Side-chain replacements in a nanobody directed at dihydrodipicolinate reductase

The surface covered by the nanobody on dihydrodipicolinate reductase from Rhodobacterales consisted of a set of β-strands and their adjoining loops. It presented aromatic and aliphatic side chains interspersed with polar and charged ones. All structures and effects on binding described here were computed, and none was measured.

Target sequence: MSRLFKTLSLSAAVFGLLATSALAEGFQRVEDEANFVKLVKDRDLKRFGIRLQVSDSGQIVGRAFGQDVTGKWDWQNGFFCRDLYLSGKALDPDNCQLVEVRGNTVRFTSDMGRGDSAALRIE

Starting nanobody sequence: QLQLVESGGGLVQAGGSLRLSCTASGSAKLFGWFRQGPGKEREFVASIMVGSGSTYYVDSVKGRFTISRDNAKNTLYLQMNSLKSEDTAVYYCAATDWRSILGWDHWGKGTRVTVSS

Residues were numbered sequentially along each chain, without an antibody numbering scheme. Each mutant was compared with its parent, the best design at that point. The starting nanobody had no reliably modelled position on the target, so its contacts could not be assigned.

1. Met49Asp+Trp98Ile altered the binder's second and third complementarity-determining regions (CDR2 and CDR3), where neither original residue had a known partner. For this pair, the predicted binding verdict was unfavorable. The mutant could not be placed reliably either, so contacts did not show whether the added negative charge or the loss of the indole ring was responsible.

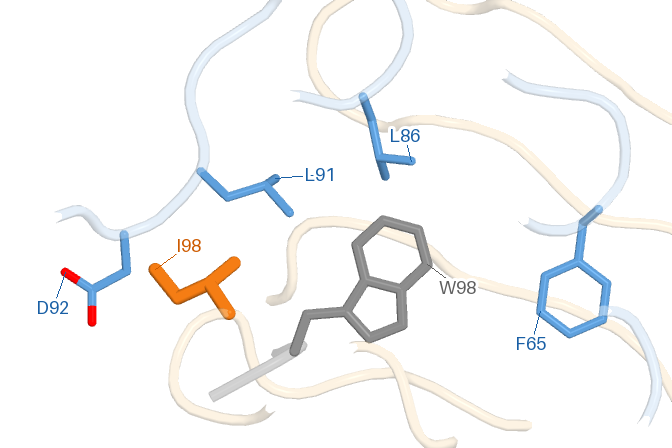
Trp98Ile is shown with target Phe65, Leu86, Leu91 and Asp92, with the old side chain in gray, the new one in orange and target residues in blue. In every panel, a dashed line is a polar contact in that particular model; some don't hold up in repeat predictions, and the text doesn't count them.

2. Tyr56Trp+Ile101Leu enlarged an aromatic residue just after CDR2 and moved the branch point of an aliphatic residue in CDR3, both without assigned contacts. The modelled hold on the target was neither appreciably tighter nor looser, and the parent was kept. The binding orientation remained uncertain. Both replacements preserved the chemical class of the side chain, which may explain the similar result.

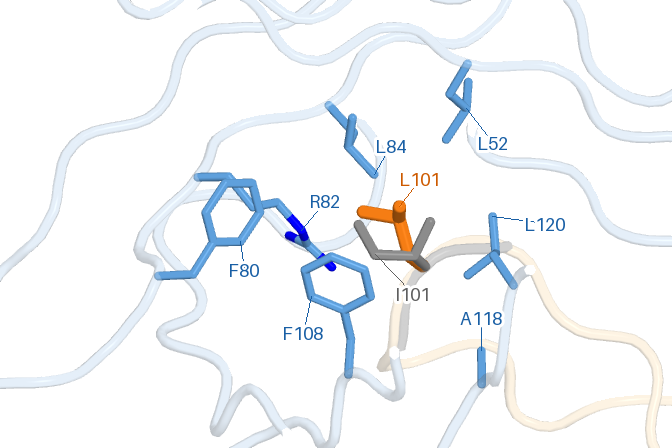
Ile101Leu is shown among target residues including Leu52, Phe80, Leu84 and Phe108.

3. Ser100His put an imidazole in place of a small CDR3 hydroxyl whose partners were undefined. The replacement was predicted to leave binding essentially unchanged and was not retained. No dependable model of the complex emerged to explain this tolerance.

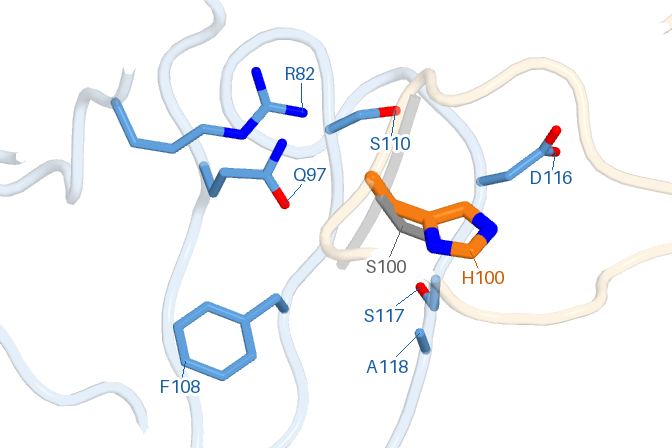
Ser100His is shown with target residues including Arg82, Gln97, Phe108 and Asp116.

4. Trp98Lys exchanged a large CDR3 aromatic, of unknown contacts, for a flexible cation. The computed verdict on binding was unfavorable. The mutant's placement was also unresolved. A charged group may have suited this position less well than a nonpolar one, although no contacts were available to support that inference.

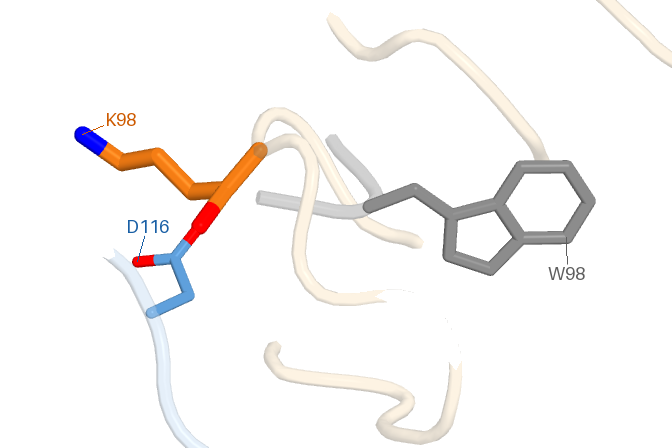
Trp98Lys is shown with target Asp116, with the old binder superimposed on the new pose.

5. Trp104Arg introduced a guanidinium group late in CDR3, where the tryptophan had no assignable partner. The predicted hold on the target became far tighter, and this mutant became the parent. The complex was now well defined, with binder Arg104 lying against target Asp116 and forming a salt bridge to it. Pairing a long, positively charged side chain with this carboxylate probably helped to fix the loop in one orientation, as a neutral indole could not.

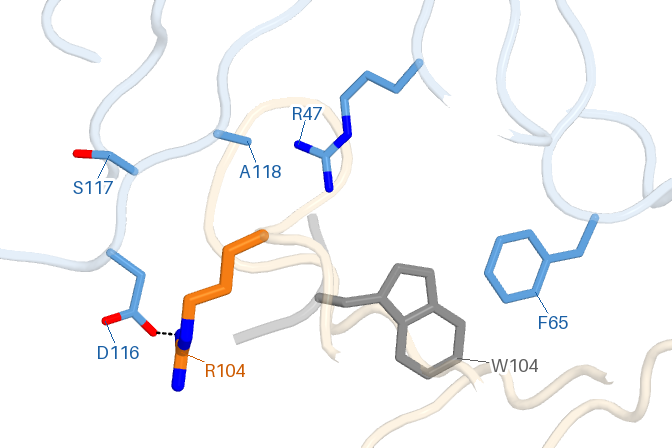
Trp104Arg is shown with target Arg47, Phe65, Asp116, Ser117 and Ala118.

6. Leu30Phe+Gly51Tyr placed aromatic rings in CDR1 and CDR2. In the parent, Leu30 nestled against target Ala64, Phe65 and Leu86, while Gly51 only grazed target Lys89. The pair was predicted to weaken binding greatly. The nanobody no longer had a well-defined position on the target. Phenylalanine may have overfilled the leucine's hydrophobic site, or tyrosine may have strained a turn that relied on glycine, but the two effects were not separated.

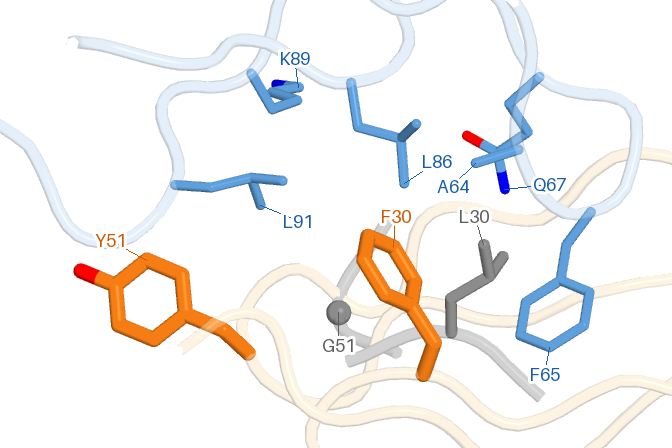
Leu30Phe+Gly51Tyr is shown with target residues including Ala64, Phe65, Leu86 and Lys89.

7. Leu30Val shortened the binder side chain that rested on target Ala64, Phe65 and Leu86. For this replacement, the predicted verdict was unfavorable. Valine kept the contacts with target Phe65 and Leu86 but no longer reached Ala64. The additional carbon of leucine was probably needed to fill this nonpolar patch.

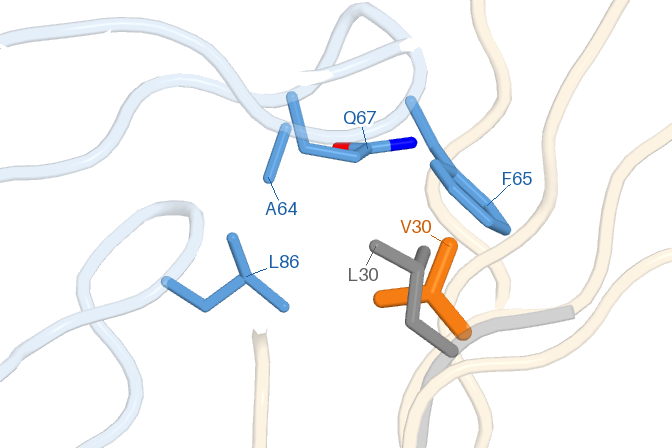
Leu30Val is shown with target Ala64, Phe65, Gln67 and Leu86.

8. Arg104Phe substituted a neutral ring for the arginine that was paired with target Asp116. The modelled hold on the target was looser. Phenylalanine lay against target Phe65, and the salt bridge was gone. Backbone hydrogen bonds from binder Ile101 to target Gln97 and from binder Gly103 to target Arg47 were also lost, as was the contact of binder Asp105 with that arginine. Arg104 thus appeared to position a stretch of CDR3, a role for which the aromatic contact did not compensate.

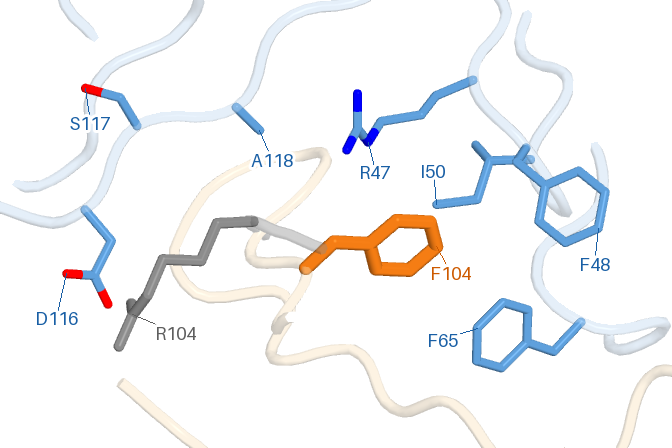
Arg104Phe is shown with target residues including Arg47, Phe48, Phe65 and Asp116.

9. Leu30Ile+Arg104Val introduced β-branched residues where the leucine had met target Ala64, Phe65 and Leu86 and the arginine had engaged target Asp116. Together they were predicted to weaken binding. Binder Ile30 contacted target Phe65, Gln67 and Leu86, whereas binder Val104 merely brushed target Arg47. Binder Ser100 gained a contact with target Ala118. Loss of the salt bridge was a plausible cause, although the altered fit at position 30 may have contributed.

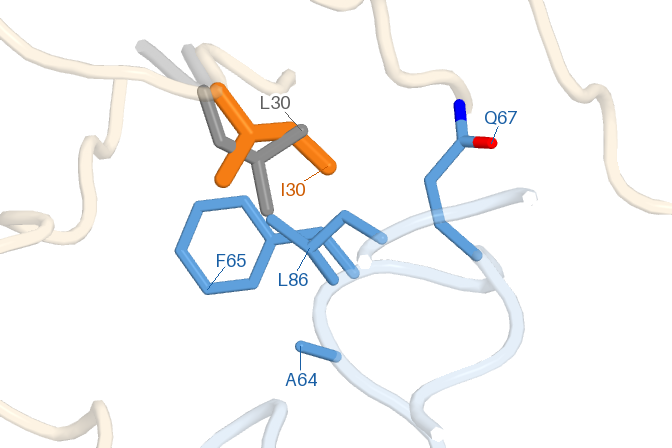
Leu30Ile is shown with target Ala64, Phe65, Gln67 and Leu86.

10. Arg99Lys changed a CDR3 residue that made a backbone hydrogen bond to target Gln97 and a salt bridge to target Asp111. The computed verdict was neutral, and the parent was kept. Lysine made only glancing contacts with target Arg82, Asp92, Asn95, Gln97, Ser110 and Asp116. A positive charge near these aspartates may have sufficed without a specific ion pair.

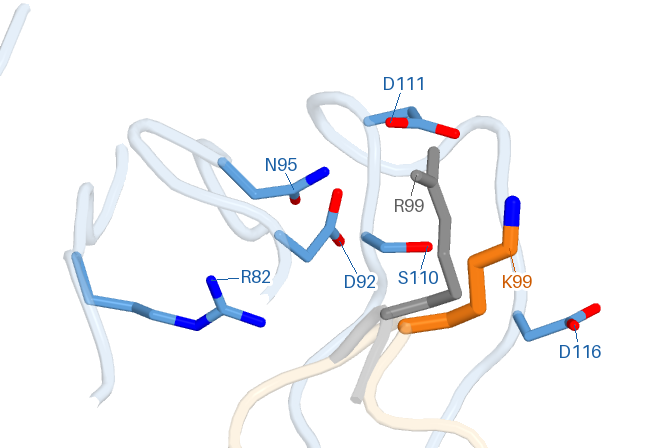
Arg99Lys is shown with target residues including Arg82, Asp92, Asp111 and Asp116.

11. Phe31Tyr added a hydroxyl to a binder ring in marginal contact with target Phe65. The expected hold on the target was about the same, and the replacement was not carried forward. Tyrosine remained equally peripheral, which probably explained the tolerance. Elsewhere, binder Lys29, Arg99 and Ser100 gained contacts with target Leu91, Asp116 and Ala118, respectively, without a clear predicted benefit.

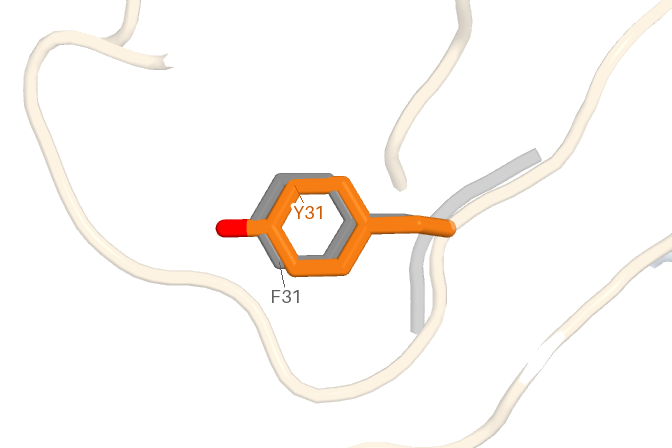
Phe31Tyr is shown alone, as no target residue was near enough to be drawn.

12. Leu30Met+Ser47Ile altered the leucine beside target Ala64, Phe65 and Leu86, together with a serine at the base of CDR2. That serine lay against target Phe65 and hydrogen-bonded both to its backbone and to target Gln67. The combination was predicted to weaken binding greatly. No reliable arrangement of the complex remained. Isoleucine is bulkier than serine and cannot form side-chain hydrogen bonds, which offered a likely explanation, but a contribution from methionine could not be excluded.

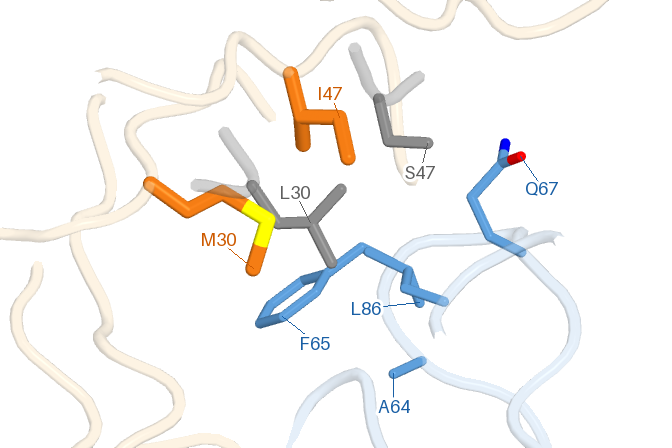
Leu30Met+Ser47Ile is shown with target Ala64, Phe65, Gln67 and Leu86.

13. Thr96Leu+Trp98Val enlarged one CDR3 residue and reduced another. The threonine had scarcely reached target Phe65, while the tryptophan had covered target Ala64, Leu84, Leu86 and Leu91 and made a backbone hydrogen bond to target Arg82. For this pair, the predicted verdict was favorable, and the mutant became the parent. Binder Leu96 settled against target Ile50 and Phe65, binder Val98 retained only target Leu91, and binder Leu30 gained a contact with target Gln67. Better nonpolar packing around target Phe65 may have outweighed the lost tryptophan contacts, although neither replacement was examined alone.

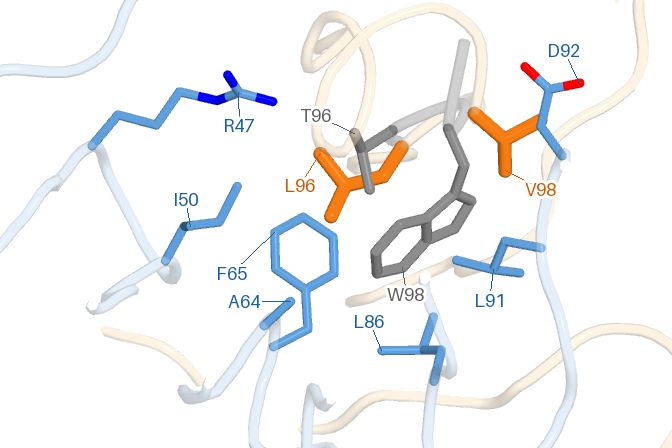
Thr96Leu+Trp98Val is shown with target residues including Ile50, Ala64, Phe65, Leu86 and Leu91.

14. Gly32Ser+Ile101Leu changed a binder glycine at the edge of target Phe65 and an isoleucine that sat on target Leu52, Phe80 and Phe108, its backbone hydrogen-bonded to target Gln97. The computed hold on the target was looser. Leucine preserved the isoleucine's contacts, and serine pressed more closely on target Phe65. However, binder Leu30 lost contact with target Ala64, and binder Ser54 lost a hydrogen bond to target Gln67. The serine may have nudged this target loop aside, but its effect was not isolated.

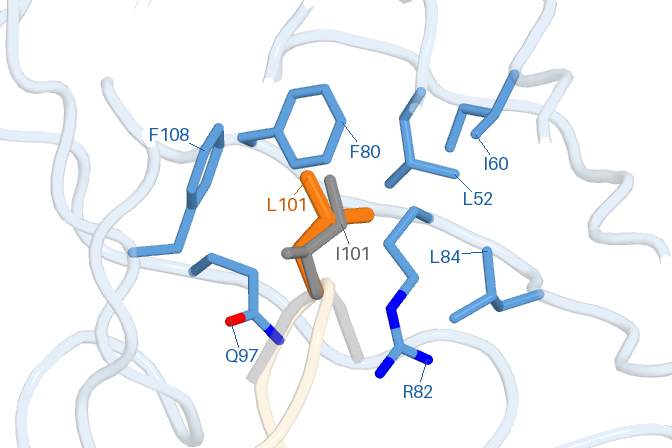
Ile101Leu is shown with target residues including Leu52, Phe80, Gln97 and Phe108.

15. Ser54Tyr replaced a CDR2 serine whose backbone and side chain both hydrogen-bonded to target Gln67. It was predicted to leave binding largely unchanged, and the parent was kept. Tyrosine gave up those bonds and rested against target Ser87. The new packing may have roughly balanced the lost polar interactions.

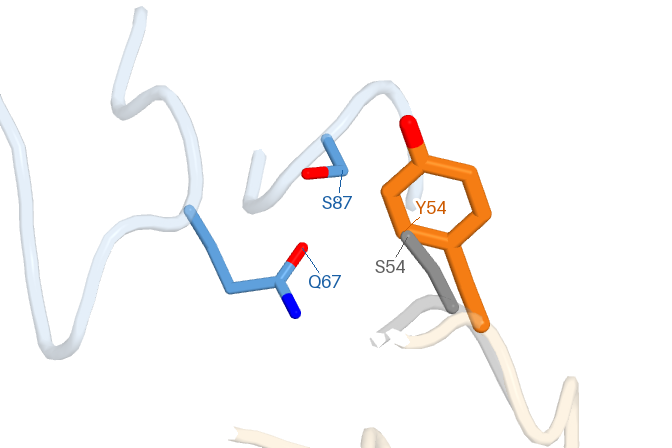
Ser54Tyr is shown with target Gln67 and Ser87.

16. Met49Val shortened a CDR2 side chain that extended across target Gln67, Leu86 and Lys89. The predicted binding verdict was favorable, and the replacement was retained. Valine kept target Gln67 and Leu86 but not Lys89, and binder Leu102 lost its contact with target Leu84. The contacts alone therefore did not explain the gain. One possibility was that the more rigid valine gave up less conformational freedom on binding than methionine.

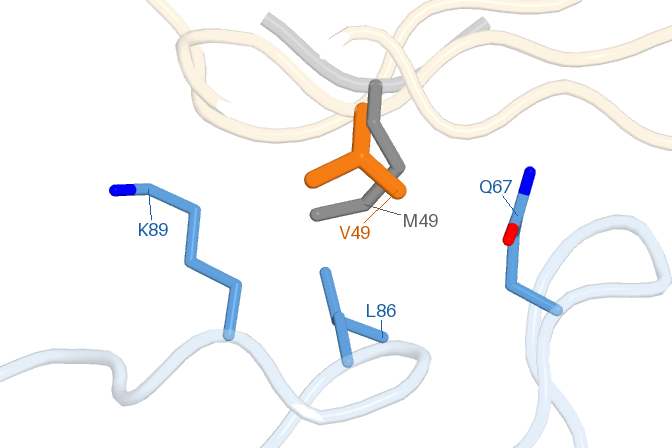
Met49Val is shown with target Gln67, Leu86 and Lys89.

The highest-ranked design was Met49Val+Thr96Leu+Trp98Val+Trp104Arg. It was predicted to bind far better than the starting nanobody, and its interface was modelled with confidence.

Final nanobody sequence: QLQLVESGGGLVQAGGSLRLSCTASGSAKLFGWFRQGPGKEREFVASIVVGSGSTYYVDSVKGRFTISRDNAKNTLYLQMNSLKSEDTAVYYCAALDVRSILGRDHWGKGTRVTVSS

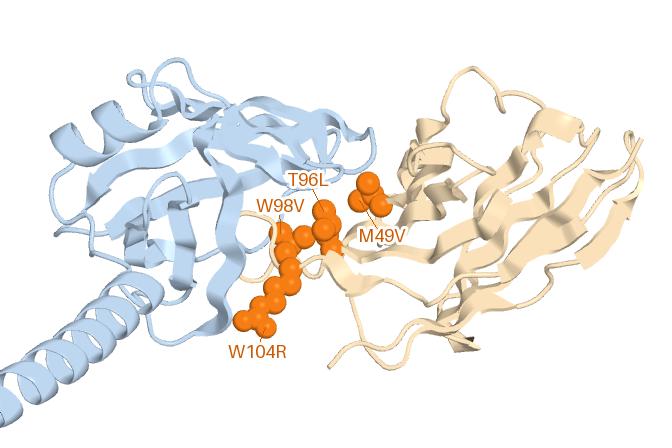
The whole final complex is shown with the target in pale blue, the binder in pale orange and the side chains that differ from the start as orange spheres.

Overall, the predictions favored a binder that surrounded target Phe65 with closely fitted, mostly nonpolar side chains. Binder Leu30, Phe34, Phe44, Ala94 and Leu96 formed this enclosure, while the small hydroxyl of binder Ser47 hydrogen-bonded to the target's Phe65 backbone and Gln67. Nearby, compact valines at binder positions 49 and 98 met target Leu86 and Leu91, respectively. On the strands, aliphatic binder Ile101 and Leu102 together covered target Ile50, Leu52, Val69, Phe80 and Phe108, and the CDR3 backbone hydrogen-bonded to target Arg47, Arg82, Gln97 and Ser110.

The clearest predicted preference was for arginine at binder position 104. It formed a salt bridge with target Asp116 when introduced and a hydrogen bond to the backbone of target Ser117 in the final model, where the adjacent binder Asp105 paired with target Arg47. Binder positions 31, 54 and 99 tolerated the replacements tried. The predictions disfavored hydrophobic residues at position 104, a shorter side chain at position 30 and, in the starting background, lysine at position 98. Added bulk at positions 32, 47 or 51 and aspartate at position 49 also accompanied weaker predicted binding, although each was examined only alongside a second replacement.